Designing a nanobody against an IS200/IS605 family transposase

A site that mixes exposed hydrocarbon with polar groups poses two chemical problems at once: a binder must cover the nonpolar side chains without crowding them, and compensate the polar groups for the water it displaces. Here the site lay on a bacterial IS200/IS605 family transposase, across strands, loops and helices, and the binder was a nanobody of 125 residues. All structures and effects below came from computer prediction rather than measurement, so real binding may differ.

Target sequence: MDENTHDWRTGRHVVYELHAHIVFVTKYRRKVMTPRVAKLLEETFGEVCERFECELEEFETDKDHAHLLVAYPPKTQLSTLVMSLKTNSSKRVREQDWPEVRQALRGDHFWSPSYCIVSCGGAPLEIVREYIRDQQKPNRKYRRKTNE

Starting nanobody: QVQLVESGGGSVQAGGSLRLSCAASGSISSLGVVGWFRQAPGKEREGVAALFIAFEIPYYANSVKGRFTVSLDNAKNTVYLQMNSLKPEDTALYYCAAQGRIPGDSSTGRSNVYWGQGTQVTVSA

Predicted complex (target, then binder):
Amino acid sequence: MDENTHDWRTGRHVVYELHAHIVFVTKYRRKVMTPRVAKLLEETFGEVCERFECELEEFETDKDHAHLLVAYPPKTQLSTLVMSLKTNSSKRVREQDWPEVRQALRGDHFWSPSYCIVSCGGAPLEIVREYIRDQQKPNRKYRRKTNE
Amino acid sequence: QVQLVESGGGSVQAGGSLRLSCAASGSISSLGVVGWFRQAPGKEREGVAALFIAFEIPYYANSVKGRFTVSLDNAKNTVYLQMNSLKPEDTALYYCAAQGRIPGDSSTGRSNVYWGQGTQVTVSA
Repeated sequence: MDENTHDWRTGRHVVYELHAHIVFVTKYRRKVMTPRVAKLLEETFGEVCERFECELEEFETDKDHAHLLVAYPPKTQLSTLVMSLKTNSSKRVREQDWPEVRQALRGDHFWSPSYCIVSCGGAPLEIVREYIRDQQKPNRKYRRKTNE
Repeated sequence: QVQLVESGGGSVQAGGSLRLSCAASGSISSLGVVGWFRQAPGKEREGVAALFIAFEIPYYANSVKGRFTVSLDNAKNTVYLQMNSLKPEDTALYYCAAQGRIPGDSSTGRSNVYWGQGTQVTVSA
């Protein structure tokens, strides 16, 4: 929510939006990122981000990893957000009981316990953003999908 | 603090190959991402490739995808850029840059970006 509605990211004189790249890998690097898994992950991550007053700005998957670009307020504890992202997405994917996931994981966890966070705004991360944009046509699902 | 030193630049004919190295003075495993950049005379610096260190996940600019490969040798604290099928338009000063990870318990941290000095690559027609 901005200053006028519920958006803390506006240029009010004391609040600045922060951005982070968050990378998750699947347990054992299993290649389970099918189109339907990726779609469900994106939907789930978007919903979790909204509950944390964050925005999922960009989302990309490839076979065994997910890359999120998240806008968040300075008060957000990223470890708590990450835990919620992993827990909710793992639960929803496992509930589908899709064969490609069930066979690859064999009842084990969906995600590896590790993750990587890098702050946005550094030059190396601009390469990543350009890659994501170049691999996909503009994806309006990454942008304000809720009631605007 | 991390210091980065590039090497491996030089002159080559079109269609040739070069391998650039970005050696880190500290443990490379403490970094989040390493990127390769280039700048030709009179042009803005552009990103070429990036590697997320912990998971070795590579990203490439469209102009180099399929020709360039970024990789890690953790034992040597070095990231490589293998450049194949080089074209005259690849001529540039090549830099590496690295950015550290944010701890998960920090909501406001910024990672420093560390830059190397650059190594020249020249591709003759």

Residues are numbered sequentially along each chain, not by an antibody scheme. Every mutation was in the nanobody, and each mutant was made from, and compared with, the best design so far.

Mutant 1. F55Y added a hydroxyl to a CDR2 ring that lay against target V23, V25, S114, Y115 and C116, while its backbone hydrogen-bonded to target R29. Predicted affinity decreased, and F55 was retained. The tyrosine kept most of these contacts and formed hydrogen bonds to target S114 and the Y115 backbone. Those bonds may not have repaid the cost of stripping water from a hydroxyl in partly nonpolar surroundings.

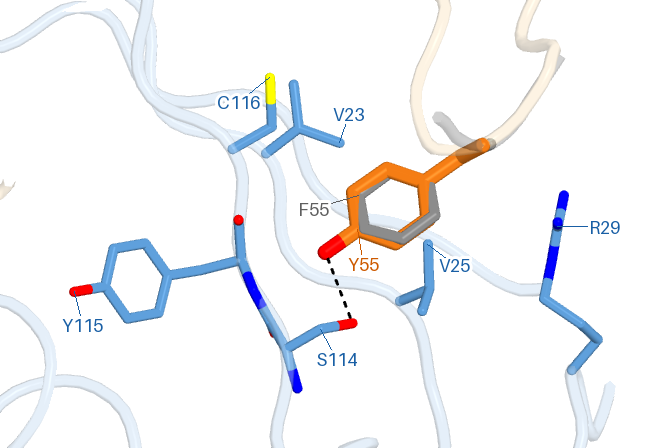
F55Y, with the old side chain in gray, the new one in orange, and target V23, V25, R29, S114, Y115 and C116 in blue. In every panel, a dashed line is a polar contact in that particular model; some don't hold up in repeat predictions, and the text doesn't count them.

Mutant 2. G32K placed a long, charged side chain in CDR1, where glycine had only grazed target C116 and V118. The mutation was predicted to weaken binding and was dropped. Lysine reached the backbone of target I117, but the nanobody shifted: its V33 traded target P124 and L125 for V118, and its A50 left target I127. One new hydrogen bond was apparently poor compensation for disturbed packing on the helix.

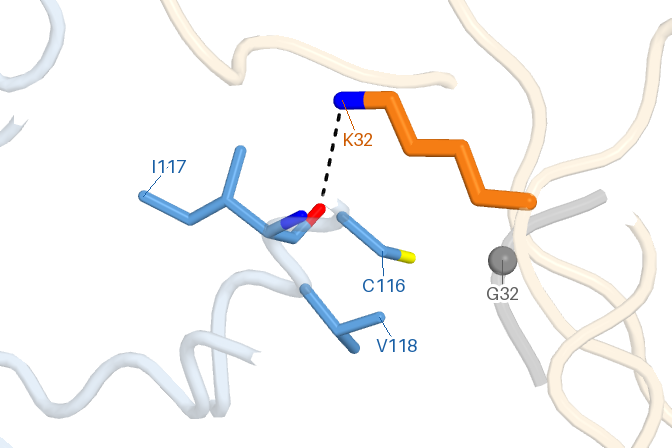
G32K beside target C116, I117 and V118.

Mutant 3. S111G removed the side chain of a CDR3 residue that hydrogen-bonded to target S119 through its backbone. Predicted affinity was essentially unchanged, so serine stayed. Glycine only brushed S119, and binder I102 lost touch with target V118, suggesting that these contacts contributed little at this stage.

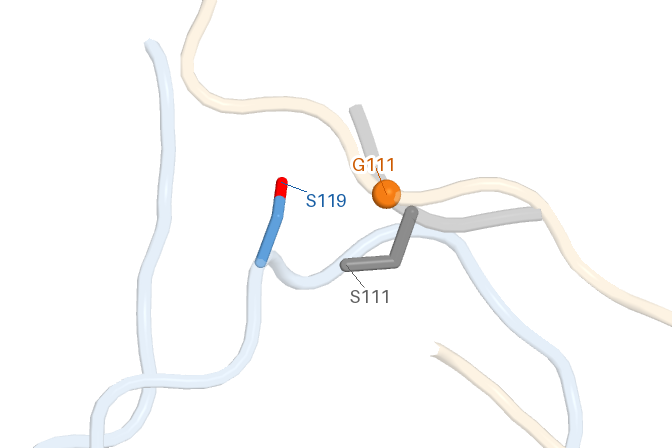
S111G next to target S119.

Mutant 4. F52I replaced a CDR2 ring that contacted target V23, H67, V118, L125 and V128. Predicted affinity increased, making this the best design so far. Isoleucine itself made only glancing contact with target C116 and V128, but its neighbors rearranged. Binder V33 exchanged target L125 for V118, Q99 gained target G122 and P124 while losing a hydrogen bond to S119, and F55 left target C116. The smaller side chain may have let the loops settle better, though the contacts alone did not explain the gain.

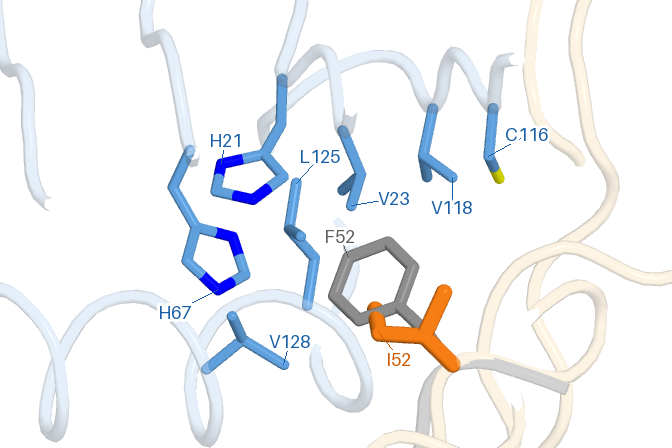
F52I among target H21, V23, H67, C116, V118, L125 and V128.

Mutant 5. A50P and S106V were made together. A50 in CDR2 had rested on target I127, and S106 in CDR3 had skimmed target L78. The pair was predicted to weaken binding greatly, and neither was kept. Proline met target V128 instead of I127, valine still scarcely reached L78, and contacts appeared elsewhere with target Y131 and P74. Proline lacks a backbone NH and could have distorted its strand, but the two mutations were not tested separately.

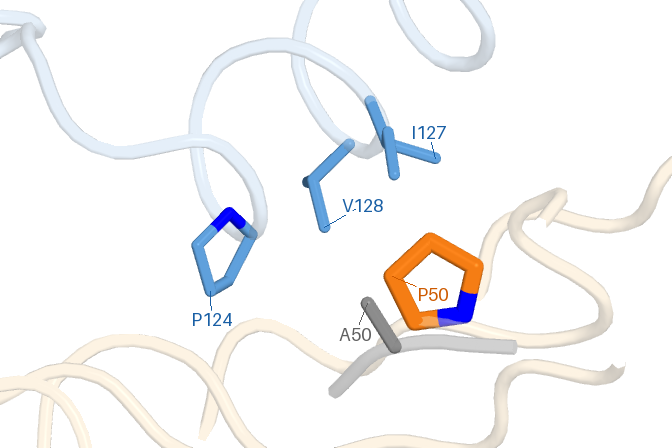
A50P near target P124, I127 and V128.

Mutant 6. I52T put a smaller, polar side chain where isoleucine lightly touched target C116 and V128. Predicted affinity fell, so I52 remained. Threonine made no stable contact with the target, and binder V33 and R101 lost target V118 and C116, respectively. Position 52 seemed to need some nonpolar bulk, perhaps to support its neighbors.

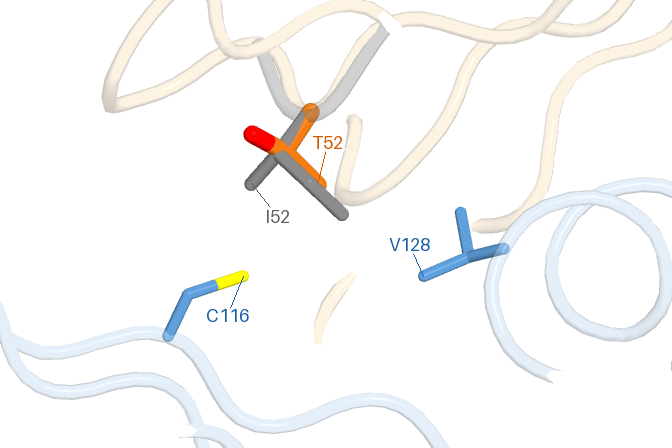
I52T with target C116 and V128.

Mutant 7. I52G removed that same side chain entirely, while R101Y replaced a CDR3 arginine lying against target C116. A large decrease in predicted affinity followed, and both were discarded. Tyrosine kept the C116 contact, but glycine had no lasting partner, and binder Q99 and S111 lost hydrogen bonds to target L125 and S119, respectively. A cavity at position 52 would fit the threonine result, although R101Y may also have contributed.

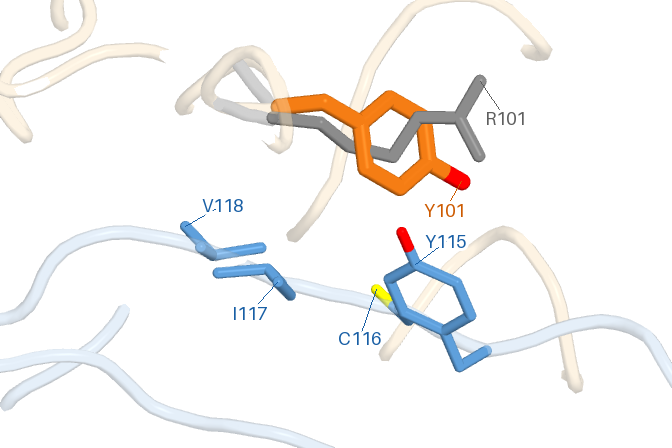
R101Y beside target Y115, C116, I117 and V118.

Mutant 8. V33I added one carbon to a CDR1 side chain touching target V118 and P124. This was predicted to strengthen binding, and the mutant became the best design so far. Isoleucine preserved both contacts and extended to target L125 and V128. It probably filled nonpolar space between the target's strand and helix while retaining valine's branched shape.

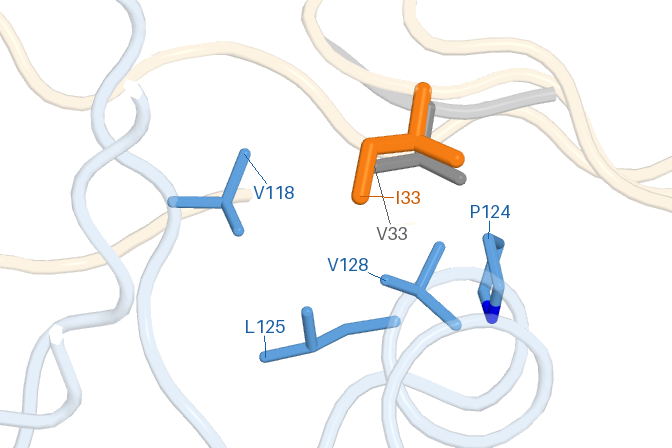
V33I facing target V118, P124, L125 and V128.

Mutant 9. G100L introduced a hydrophobic side chain in CDR3, where glycine was at the fringe of target I117 and V118. The mutation left predicted affinity about the same and was not adopted. Leucine came no closer to engaging them, and binder Q99 lost its V118 contact. The added hydrocarbon apparently found nothing to bury itself against.

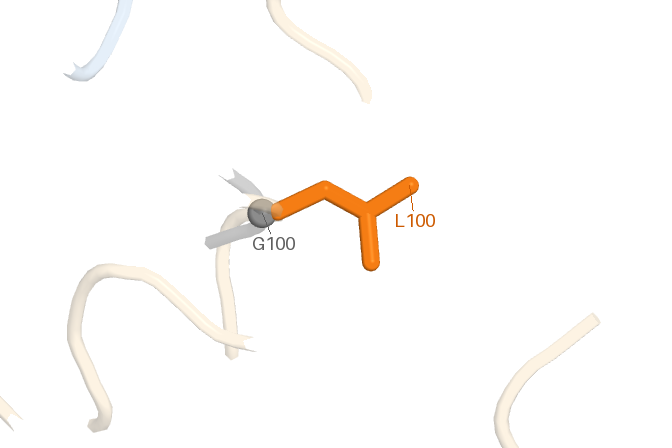
G100L, with no target residue close enough to be drawn.

Mutant 10. G100S and G104P replaced two CDR3 glycines. G100 had grazed target I117 and V118, while G104 had made backbone-to-backbone hydrogen bonds with target L78 and S79. Predicted affinity increased, and both mutations entered the best design so far. Serine only brushed V118, and proline kept a backbone hydrogen bond to S79 but none to L78. With no contacts gained, a plausible explanation was a stiffer loop that lost less freedom on binding, though neither mutation could be credited alone.

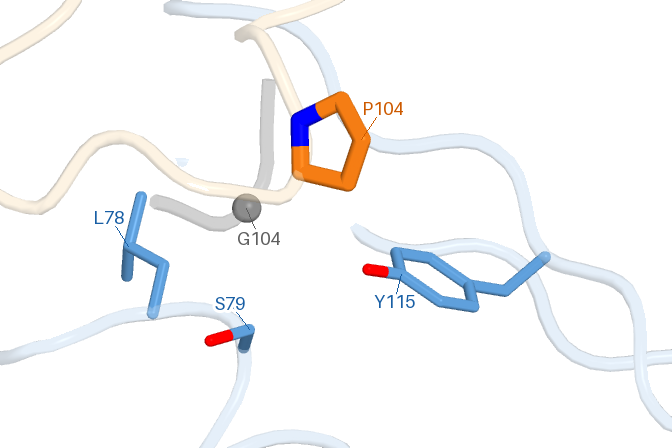
G104P near target L78, S79 and Y115.

Mutant 11. Q99S was combined with G109N, both in CDR3. Q99 had contacted target V118, G122 and P124 and hydrogen-bonded to the backbones of S119 and L125, whereas G109 had been marginally near target Y72 and S119. Together they were predicted to weaken binding sharply and were set aside. Asparagine gained hydrogen bonds with target Y72, T76 and S119, but serine was left with faint contacts to V118 and P124. Binder I33, I102 and T108 also lost contacts. Losing glutamine's reach was a likely cause, though asparagine may have disturbed the loop too.

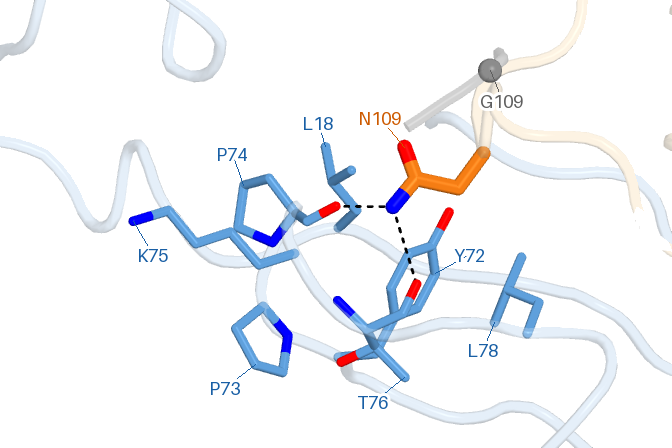
G109N among target L18, Y72, P74, T76 and L78.

Mutant 12. Q99D alone replaced the glutamine that bridged the backbones of target S119 and L125. Predicted affinity dropped steeply, and Q99 was preserved. Aspartate maintained the contacts with target V118, G122 and P124 and the L125 hydrogen bond, but not the bond to S119. Binder T108 and V113 lost target P74 and P124, respectively. Like serine, aspartate was probably too short to bridge the gap, and it also brought a charge that is costly to bury and could not donate a hydrogen bond.

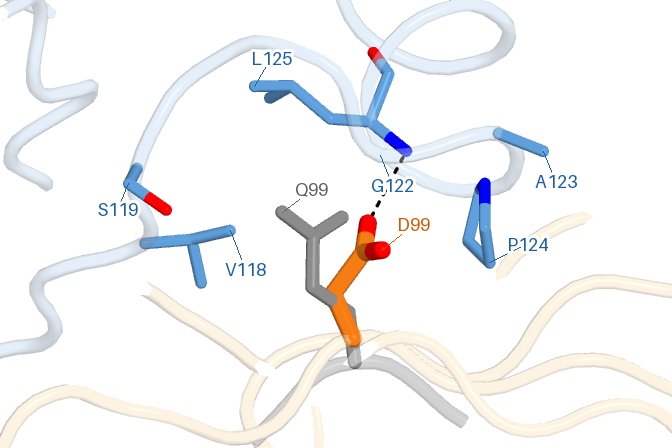
Q99D beside target V118, S119, G122, P124 and L125.

Mutant 13. G35W inserted the largest side chain at a CDR1 position just within reach of target P124 and I127. It was predicted to weaken binding substantially, so glycine stayed. Tryptophan contacted target I127, V128 and Y131, but the nanobody moved, pulling its I33 off target P124 and L125 and its F37 off target A123. The ring seemed to act as a wedge against the helix.

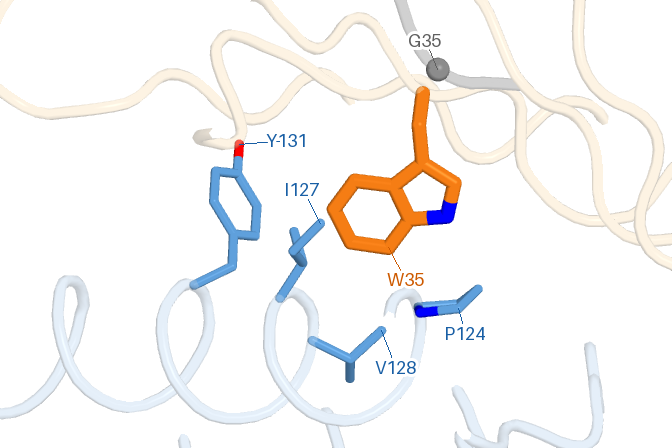
G35W against target P124, I127, V128 and Y131.

Mutant 14. Y59F and S111G each removed a hydroxyl. Y59 in CDR2 had hydrogen-bonded to target H67 and lain against H67, V128 and Y131. S111 by now touched target V118 and S119 and bonded to S119 through both backbone and side chain. Predicted affinity decreased greatly, and the pair was rejected. Phenylalanine kept the ring contacts without the hydrogen bond, and glycine kept only its backbone bond. The earlier tolerance of S111G pointed toward Y59F as the cause, but serine had since become more involved, so both losses may have mattered.

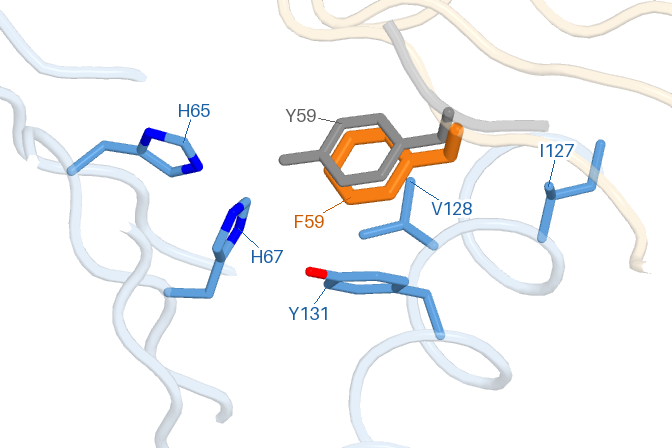
Y59F with target H65, H67, I127, V128 and Y131.

Mutant 15. G32L was paired with I102Q. G32 had lightly met target C116 and V118. I102 in CDR3 had nestled against target L78, I117, V118 and S119, with a backbone-to-backbone hydrogen bond to I117. The combination was predicted to weaken binding severely and was not carried forward. Leucine reached V118, but binder I33 and Q99 lost it, and glutamine held no stable target contact. Loss of a hydrophobic anchor and crowding at position 32 were both plausible causes.

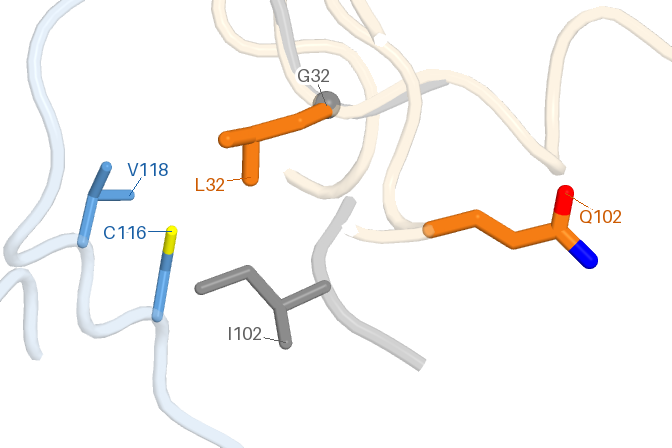
I102Q and G32L, with the old binder laid onto the new pose, near target C116 and V118.

The best design overall was mutant 10, carrying V33I, F52I, G100S and G104P. Its predicted affinity was far higher than that of the starting nanobody, and its interface was modelled with confidence.

Final nanobody: QVQLVESGGGSVQAGGSLRLSCAASGSISSLGIVGWFRQAPGKEREGVAALIIAFEIPYYANSVKGRFTVSLDNAKNTVYLQMNSLKPEDTALYYCAAQSRIPPDSSTGRSNVYWGQGTQVTVSA

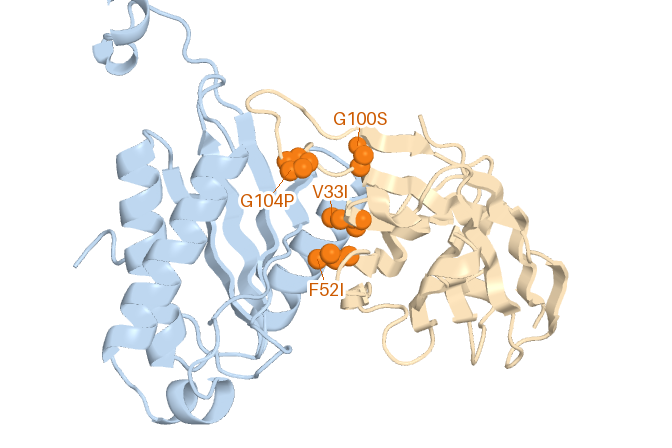
The whole final complex, with the target in pale blue, the binder in pale orange, and side chains that differ from the start as orange spheres.

For this target, the predictions favored closely fitted nonpolar side chains. Binder I33, F37, A50, V113 and W115 covered the target helix from A123 to V128, while I52 and F55 met the strands around target V23, and I102 lay between target L78 and the I117 strand. Isoleucine was preferred to valine at binder position 33 and to both phenylalanine and threonine at 52, and phenylalanine was preferred to tyrosine at 55.

The favored polar groups were the long, neutral amide of binder Q99, bridging the target backbone at S119 and L125, and probably the hydroxyl of Y59 at target H67. Serine at binder position 100 and proline at 104 were favored as a pair. The predictions argued against large side chains at binder positions 32 and 35, a short or acidic one at 99, and, less certainly, proline at 50 or a polar residue at 102. New contacts were not enough to raise predicted affinity when they displaced existing packing.